# Redesigning a Three-Helix Minibinder Against a DUF2141 Domain Protein

The target is a DUF2141 domain-containing protein from Aquimonas.

Target sequence: MSMSTAFRPRVRIAAVAAALFASSFASAGTLEVEITDIRSTEGQLMVAVHGSTGGWDGKGEPAAAQLHSPTGDTAVLRFEGLAPGSYAVQVMHDQNGNGKLDANFMGMPIEGYGFSNNPEVMRKATFDEARIELVEAGTRIQLRLR

Starting binder sequence: MEEYLRRKRAEALDLYEKAGPKNKDKVGELLSMALDTIREMKENINGDPDVMDDLGYKLNVITDVMYALVRQ

Co-folded model of the target and the binder:
């Protein structure tokens, strides 16, 4: 009866160890992102959080990211487990679910997009323009889609 | 530009390969979106640079979400 072989319990021991490591990370903060001016409940919001200019510029992994199916003209997303520090957030609404940007008469996309700190630029914001500060107690920001 | 798009395609395919069974279907949908975005960028390589910049931003956010799902 090999249930007592017990073991493949290396897996269980690893799971226990992982739980203990999760406890060790208790000093992380939560970033709450309120996204407003959502124009449609079609498709998905793609939301990425970066803690560095390199990652923001496509040269590294994000700190966190989520897909969110909007249910109204606002959404609130929570990113837990982030160390306090500087971050920038990018949101893009793929309204068609087809993966393509629709363009208006001037060749500009009509899909919703936005950056933290709501900078007024007609290009991707720089990390510094979009920068917000996450504190240990948690930080909430509002990001308007354009 | 062609080399950048080749690298992004390889990155997205690698992320799909690494995705665990929980998220494989979602990462597969994102891979399809990334490949479509890359194709659109190739079609616009001599087009409006603002459109190309927006497509590049979209491609990067797609791969960012793929990274997050693979890490789960």

Every structure and every binding result described here was computed; none was measured in a laboratory.

## 1. D54E + D64Y

The first candidate carried two changes in the binder's third helix, D54E and D64Y, and ranked far lower than the reference, which at this point was the starting design. In the reference, binder Asp54 lay against target Pro109, while binder Asp64 touched target Ala48, His50 and Pro62 and hydrogen-bonded to His50. The candidate's predicted pose was too uncertain to show what replaced these contacts. Tyrosine is much larger than aspartate, so crowding at position 64 is one possible reason, but the two changes were not separated. The reference stayed as it was.

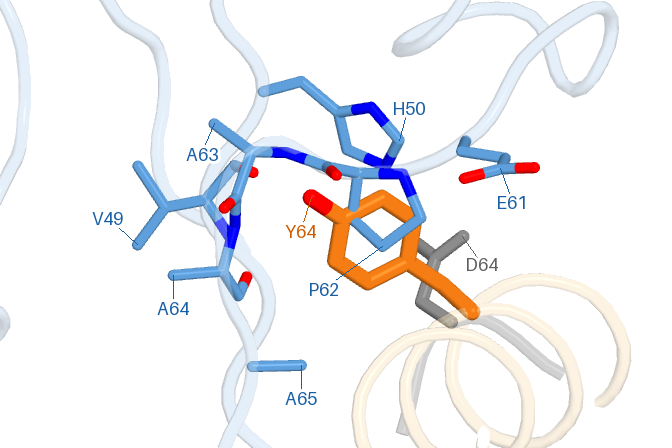
D64Y, with the new side chain (orange) laid onto the earlier design's pose beside the old one (gray), near target residues (blue) including His50, Glu61 and Pro62. Only one of the repeated predictions is pictured each time, with dashes for its possible hydrogen bonds; the text follows the consensus of the predictions, so the two can differ.

## 2. V61E + D64N

This candidate combined V61E and D64N, both in helix 3, and was a far poorer predicted binder than the reference. Binder Val61 had sat against target Met46 and Met92, a greasy pair that suits a nonpolar side chain. Asp64 again started from its hydrogen bond to target His50. No reliable pose emerged for either new residue. Placing glutamate's charge beside two methionines probably hurt, though D64N may have contributed too. The reference was kept.

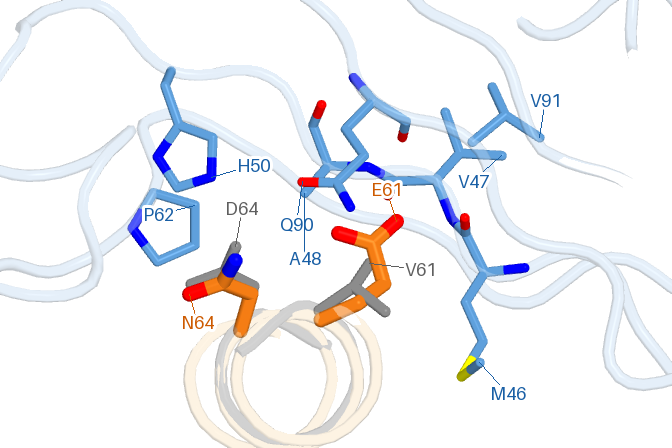
D64N and V61E, with target residues including Met46, His50, Pro62 and Gln90.

## 3. K58R + D64T

Here the changes were K58R and D64T, again in helix 3, and computed binding went down by a large margin. Binder Lys58 had reached across target Met46, Met92 and Gly99, and Asp64 held its usual place by target His50. Arginine keeps lysine's positive charge but is bulkier, while threonine loses aspartate's negative charge. The pose was too uncertain to say which difference mattered, so the result remains unexplained. The reference did not change.

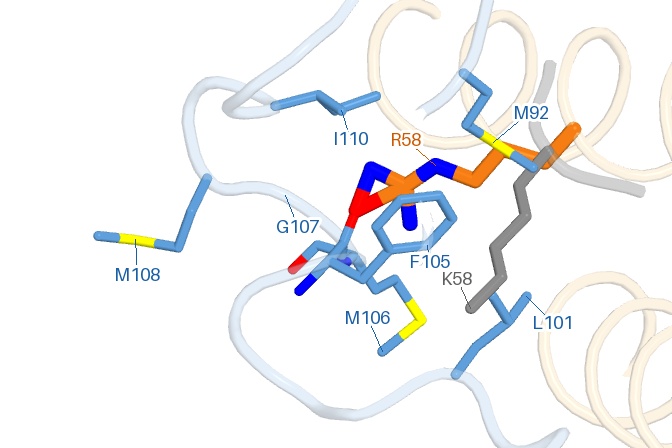
K58R, with target residues including Met92, Leu101 and Met106.

## 4. R71G

A single change, R71G, near the end of helix 3, gave a candidate that ranked lower than the reference. The side chain of binder Arg71 had hydrogen-bonded to the backbone of target Pro62. Glycine has no side chain to do this, and it made no lasting contact with the target. Binder Val65 also lost its contact with target Gln66. The missing hydrogen bond is the likeliest reason for the drop. Arg71 was therefore retained.

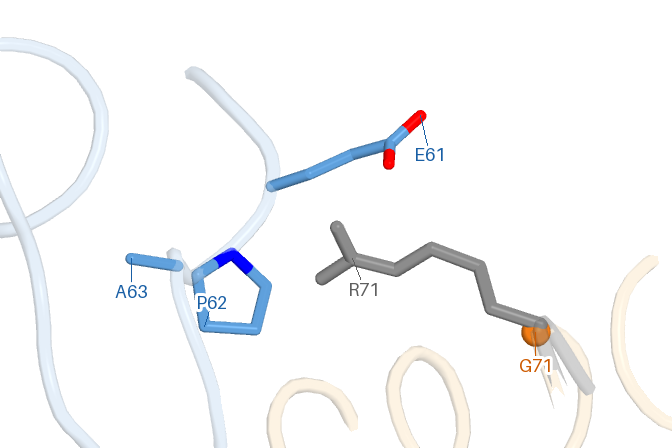
R71G, with target residues Glu61, Pro62 and Ala63.

## 5. N60S + A68I

With N60S and A68I together in helix 3, predicted binding was far weaker than the reference's. Binder Asn60 had made only slight contact with target Gly58, whereas binder Ala68 fitted against target Ala65. The new pose could not be trusted, so the fate of these contacts is unknown. Isoleucine is considerably larger than alanine and may have been too big for that spot, but N60S cannot be ruled out as a cause. Neither change was carried forward.

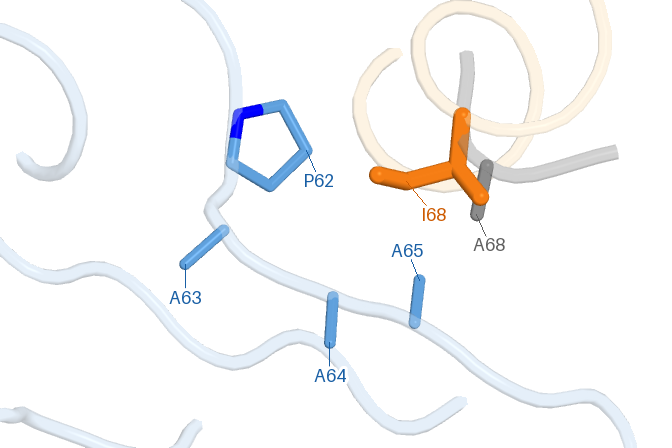
A68I, with target residues Pro62, Ala63, Ala64 and Ala65.

## 6. D54A

This candidate's one change was D54A, at the start of helix 3, and it ranked higher than the reference. Asp54 had rested against target Pro109; the smaller Ala54 made only marginal contact with target Ile110. The binder also shifted in the model. Its Lys26 gained a hydrogen bond to target Gln44, and its Tyr57 gained contact with target Gln90 and a hydrogen bond to the backbone of Val91. Met33 lost target Asp94, and Val65 lost Gln66. Removing a charge from beside nonpolar proline may have helped. D54A was carried forward into a new reference.

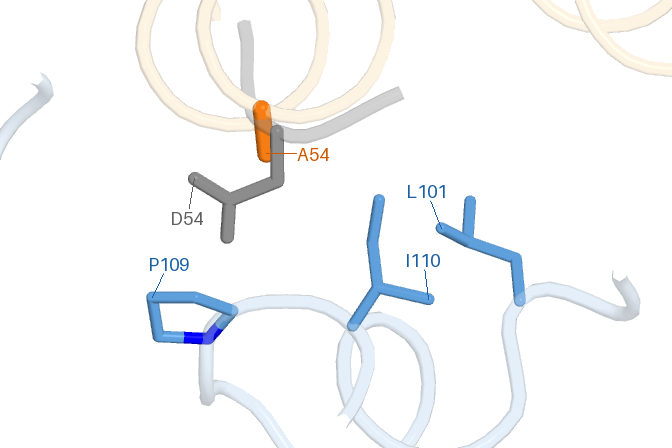
D54A, with target residues Leu101, Pro109 and Ile110.

## 7. Y57Q

The change was Y57Q, in the middle of helix 3, and the candidate was a better predicted binder than the reference. Tyr57 had covered target Gln90, Met92, Tyr113, Phe115 and Lys124 and hydrogen-bonded to the backbone of Val91. Gln57 hydrogen-bonded to target Gln90 and touched Lys124, a smaller footprint. Elsewhere, binder Val65 regained target Gln66, but Lys26 lost its hydrogen bond to Gln44 and Asp64 lost one to Gln90. On balance contacts were given up, so they do not explain the gain. The reference now carried D54A and Y57Q.

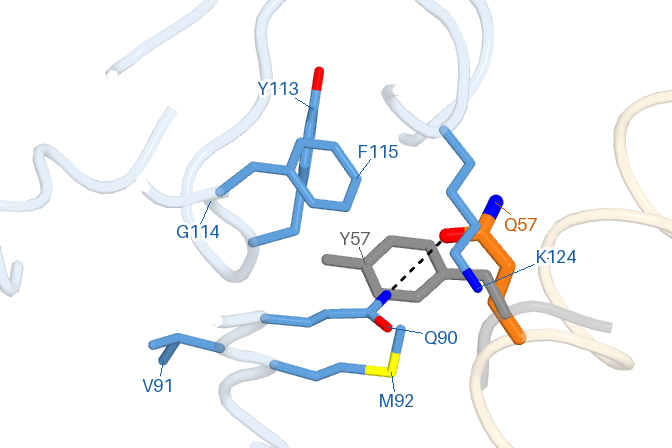
Y57Q, with target residues including Gln90, Met92, Phe115 and Lys124.

## 8. V65Y

V65Y, in helix 3, produced a candidate whose predicted binding was weaker than the reference's. Val65 had lain against target Gln66 and Leu67. Tyr65 kept Leu67, added Met46, Asp94 and Gly99, and hydrogen-bonded to Asp94. The binder shifted, bringing Tyr4 to target Lys59, Lys8 into a hydrogen bond with the backbone of Gly58, and Lys26 into a salt bridge with Asp94. In exchange, Gln57 lost its hydrogen bond to Gln90, Lys58 lost Met92, and Lys26 lost Leu67. The larger side chain may have forced a costly rearrangement. Val65 stayed in the reference.

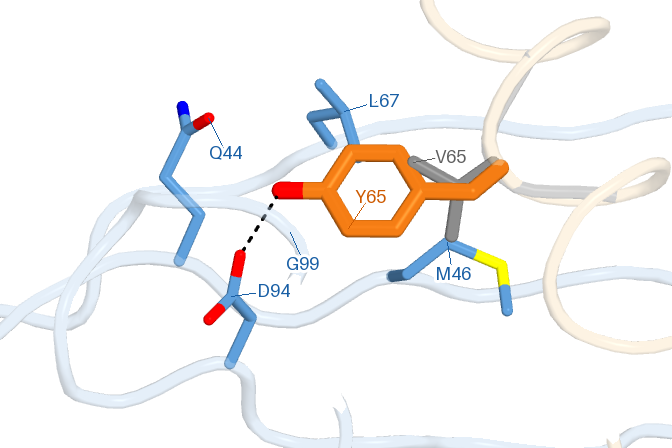
V65Y, with the old binder laid onto the new pose, near target residues Gln44, Met46, Leu67, Asp94 and Gly99.

## 9. L55A

The next change, L55A, close to the start of helix 3, left the candidate's rank about level with the reference's. Leu55 had pressed against target Leu101; Ala55 made only minor contact with Leu101 and Phe105. Other binder residues partly filled in: Glu40 met target Leu101, Val51 met Met106, and Arg71 hydrogen-bonded to the backbone of Ala63, while Val65 lost Gln66. These gains may have offset the smaller side chain. The reference was left unchanged.

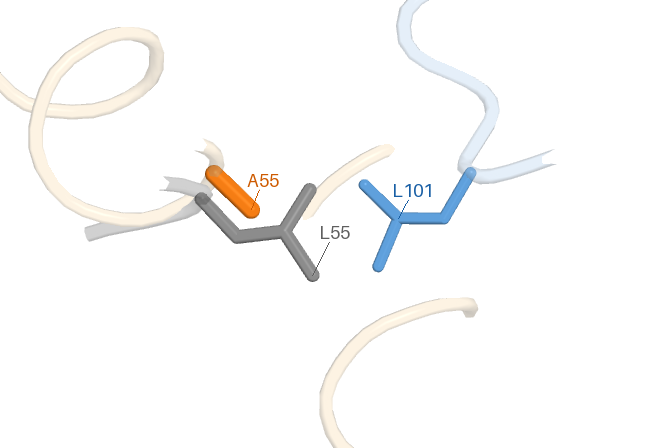
L55A, with target residue Leu101.

## 10. L30F + M33R

Two helix 2 changes, L30F and M33R, came together, and computed binding was essentially unchanged. Phe30 kept Leu30's contact with target Leu67. Met33 had touched target Met46 and Asp94; Arg33 instead formed a salt bridge with Asp94 and a hydrogen bond to the backbone of Gly97. Opposite charges suit each other there, but binder Lys26 lost Leu67 and Val65 lost Gln66, which may have cancelled any benefit. Neither change entered the reference.

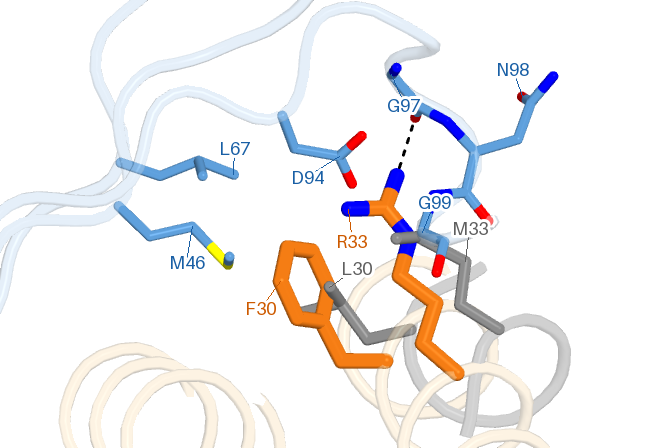
M33R and L30F, with target residues including Met46, Leu67, Asp94 and Gly97.

## 11. Y67W

Y67W swapped one aromatic residue for another in helix 3, and the candidate ranked on a par with the reference. Tyr67 had lain over target Glu61 and Pro62, and Trp67 did the same. Binder Val65 lost its contact with Gln66. The shared aromatic character probably explains why so little changed. Tyr67 was kept.

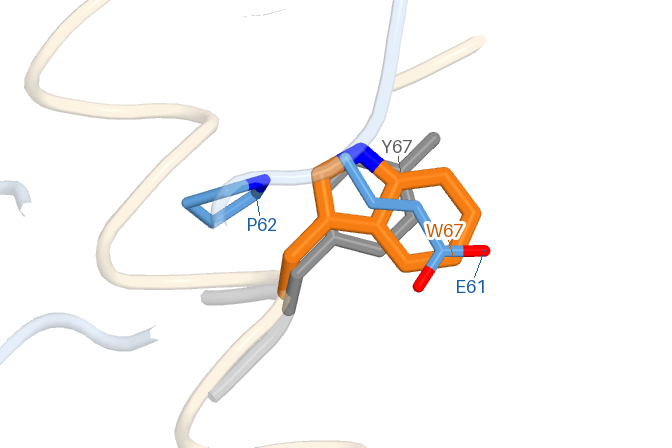
Y67W, with target residues Glu61 and Pro62.

## 12. V51F + L55N

This candidate joined V51F to L55N, both near the start of helix 3, and was neither a better nor a poorer predicted binder. Val51 had only grazed target Met106, and Leu55 had rested on target Leu101. Neither Phe51 nor Asn55 held a lasting contact with the target. That losing them cost nothing suggests that these contacts added little to predicted binding. The reference kept Val51 and Leu55.

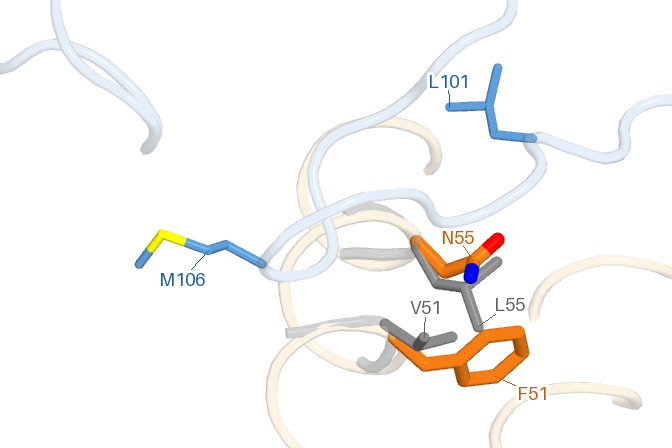
L55N and V51F, with target residues Leu101 and Met106.

## 13. Q57N

With Q57N in helix 3, predicted binding was about as strong as before. Gln57 had hydrogen-bonded to target Gln90 and touched Lys124. Asn57, one carbon shorter but with the same amide group, hydrogen-bonded to both and also touched Met92, while Val65 lost Gln66. The similar chemistry of the two side chains probably accounts for the tie. Gln57 remained in the reference.

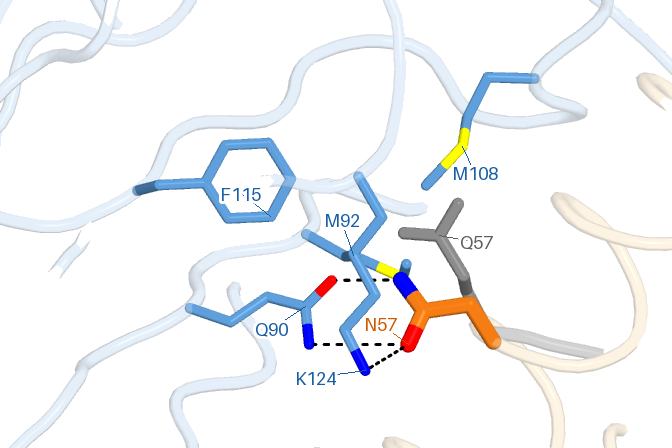
Q57N, with target residues including Gln90, Met92, Phe115 and Lys124.

## 14. Y67H

Position 67 was varied again with Y67H, and the candidate's rank matched the reference's. His67 made the same contacts as Tyr67, against target Glu61 and Pro62. Histidine is smaller but also has a flat aromatic ring, which seems to have been enough here. The reference still carried Tyr67.

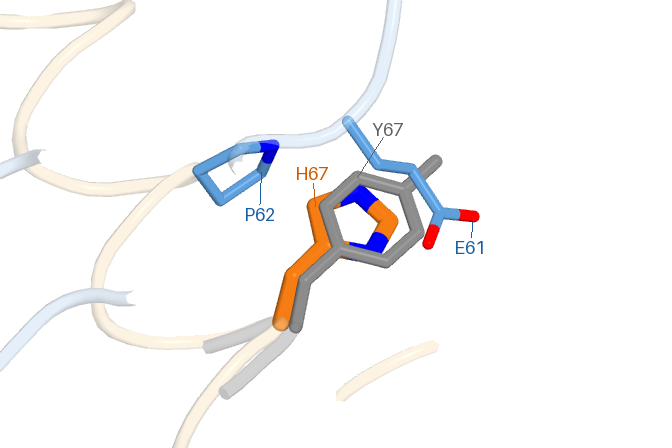
Y67H, with target residues Glu61 and Pro62.

## 15. E40D

E40D, in helix 2, made no real difference to computed binding. Glu40 had made only passing contact with target Gly99 and Lys100, whereas Asp40 formed a salt bridge with Lys100. The opposite charges fit, yet the new pairing brought no predicted gain, and the contacts do not show why. Glu40 was retained.

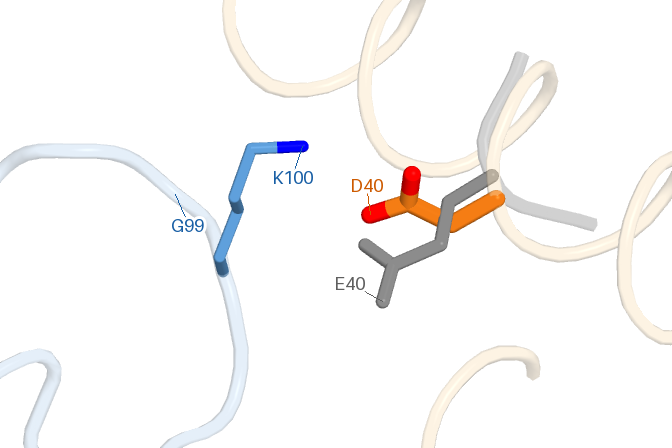
E40D, with target residues Gly99 and Lys100.

## 16. Q57Y + V65E

Q57Y returned tyrosine to position 57 alongside a new change, V65E, and the pair ranked far lower than the reference. Tyr57 again spread over target Gln90, Met92, Phe115 and Lys124, added Met108, and hydrogen-bonded to the backbone of Val91. Glu65 sat against target Met46 and Leu67 and hydrogen-bonded to the backbone of Val47. Binder Asp64 also gained a hydrogen bond to Gln90. Despite these contacts, glutamate's charge beside nonpolar Met46 and Leu67 was probably unfavorable, though the drop cannot be assigned to either change alone. Both were dropped.

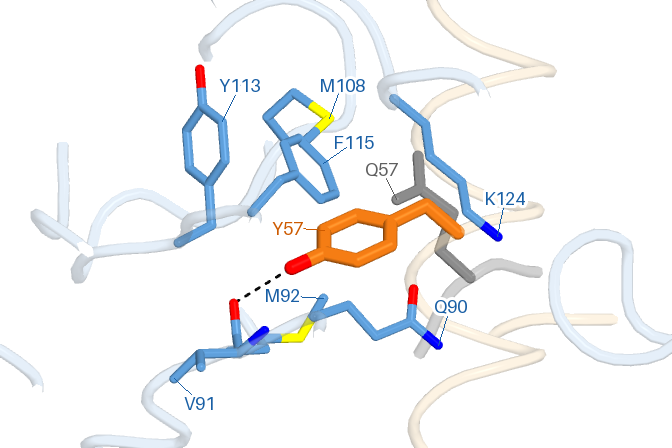
Q57Y, with target residues including Gln90, Val91, Met92, Phe115 and Lys124.

## 17. Q57M + D64S

This candidate paired Q57M with D64S in helix 3, and its predicted binding was stronger than the reference's. Met57 touched target Phe115 and Lys124, while its backbone hydrogen-bonded to Gln90. Ser64 kept Asp64's hydrogen bond to target His50 and its contact with Pro62, but lost Ala48. In helix 1, Tyr4 and Lys8 each gained a hydrogen bond to the backbone of Gly58, while Val65 lost Gln66. Methionine's nonpolar side chain suits Phe115, which may have helped, but the credit cannot be divided between the two changes. Both joined D54A in the new reference.

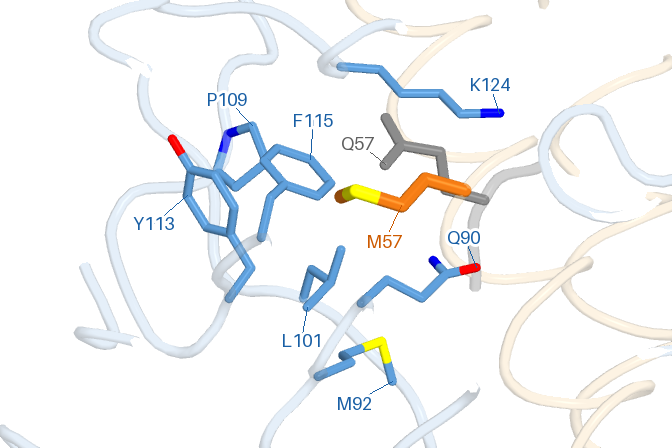
Q57M, with target residues including Gln90, Phe115 and Lys124.

## 18. V61Y

V61Y, in helix 3, made the candidate a far poorer predicted binder than the reference. Val61 had nestled against target Met46, Gln90 and Met92. Tyr61 kept all three, added Val91 and hydrogen-bonded to its backbone. Around it, however, Lys26 lost its hydrogen bond to Gln44, the backbone of Met57 lost its bond to Gln90, and Asn60 lost its bond to the backbone of Gly55. The bulkier side chain may have disturbed its neighbors. Val61 was kept.

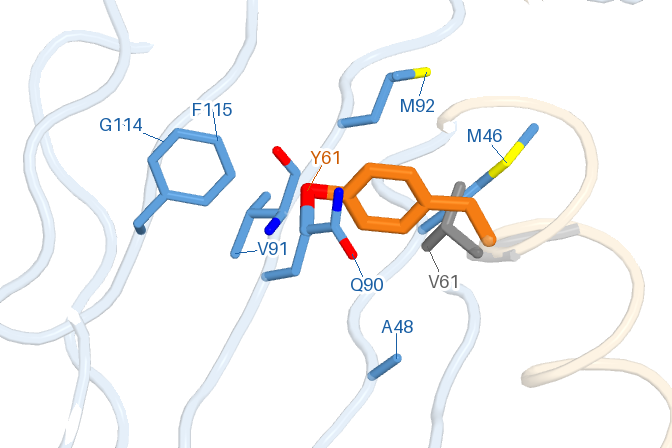
V61Y, with target residues including Met46, Gln90, Val91 and Met92.

## The best design

The best design overall was the candidate from trial 17. It differed from the starting design by D54A, Y57M and D64S, and it ranked far higher.

Best binder sequence: MEEYLRRKRAEALDLYEKAGPKNKDKVGELLSMALDTIREMKENINGDPDVMDALGMKLNVITSVMYALVRQ

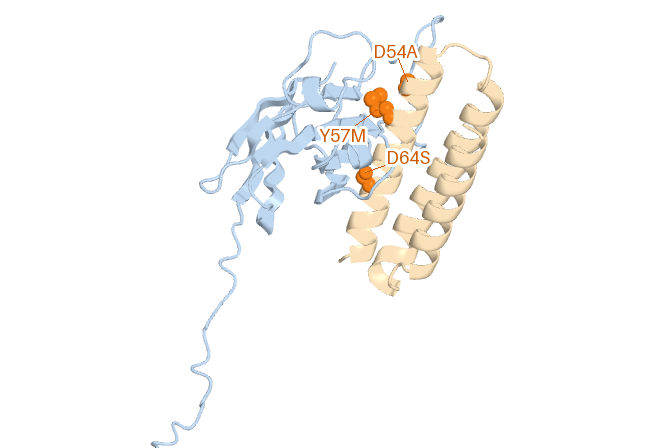
The whole complex, with the target in pale blue, the binder in pale orange, and the side chains that differ from the starting design as orange spheres.

## What this target wants from a binder

The predictions favor a third helix that carries most of the interface. At its center, position 61 calls for a compact, nonpolar side chain against target Met46 and Met92: valine held its place, tyrosine alone was far worse, and glutamate failed within a pair. Position 65 follows the same pattern beside Met46 and Leu67, where valine outranked tyrosine and glutamate again appeared in a losing pair.

Position 57, near target Gln90 and Lys124, favored glutamine over tyrosine, with asparagine equal to glutamine. Methionine did better still, but only together with D64S. More contacts did not mean better predicted binding here. At position 64, both aspartate and serine hydrogen-bonded to target His50. Tyrosine, asparagine and threonine appeared there only in losing pairs, so none of them was judged alone.

Farther along the helix, arginine at position 71 is favored for its hydrogen bond to the backbone of Pro62; in the best design it also formed a salt bridge with target Glu61. Position 67 wants an aromatic ring against Glu61 and Pro62, with tyrosine, tryptophan and histidine about equal. Alanine at 68 and lysine at 58 are the safer choices, although isoleucine and arginine were tried there only in pairs.

At the start of the helix, alanine is favored over aspartate at position 54, while position 55 tolerated smaller or polar side chains. In helix 2, positions 30, 33 and 40 accepted their changes without predicted gain, even where new salt bridges formed. The main things to avoid, on these predictions, are bulk or negative charge at positions 61 and 65, and the loss of Arg71.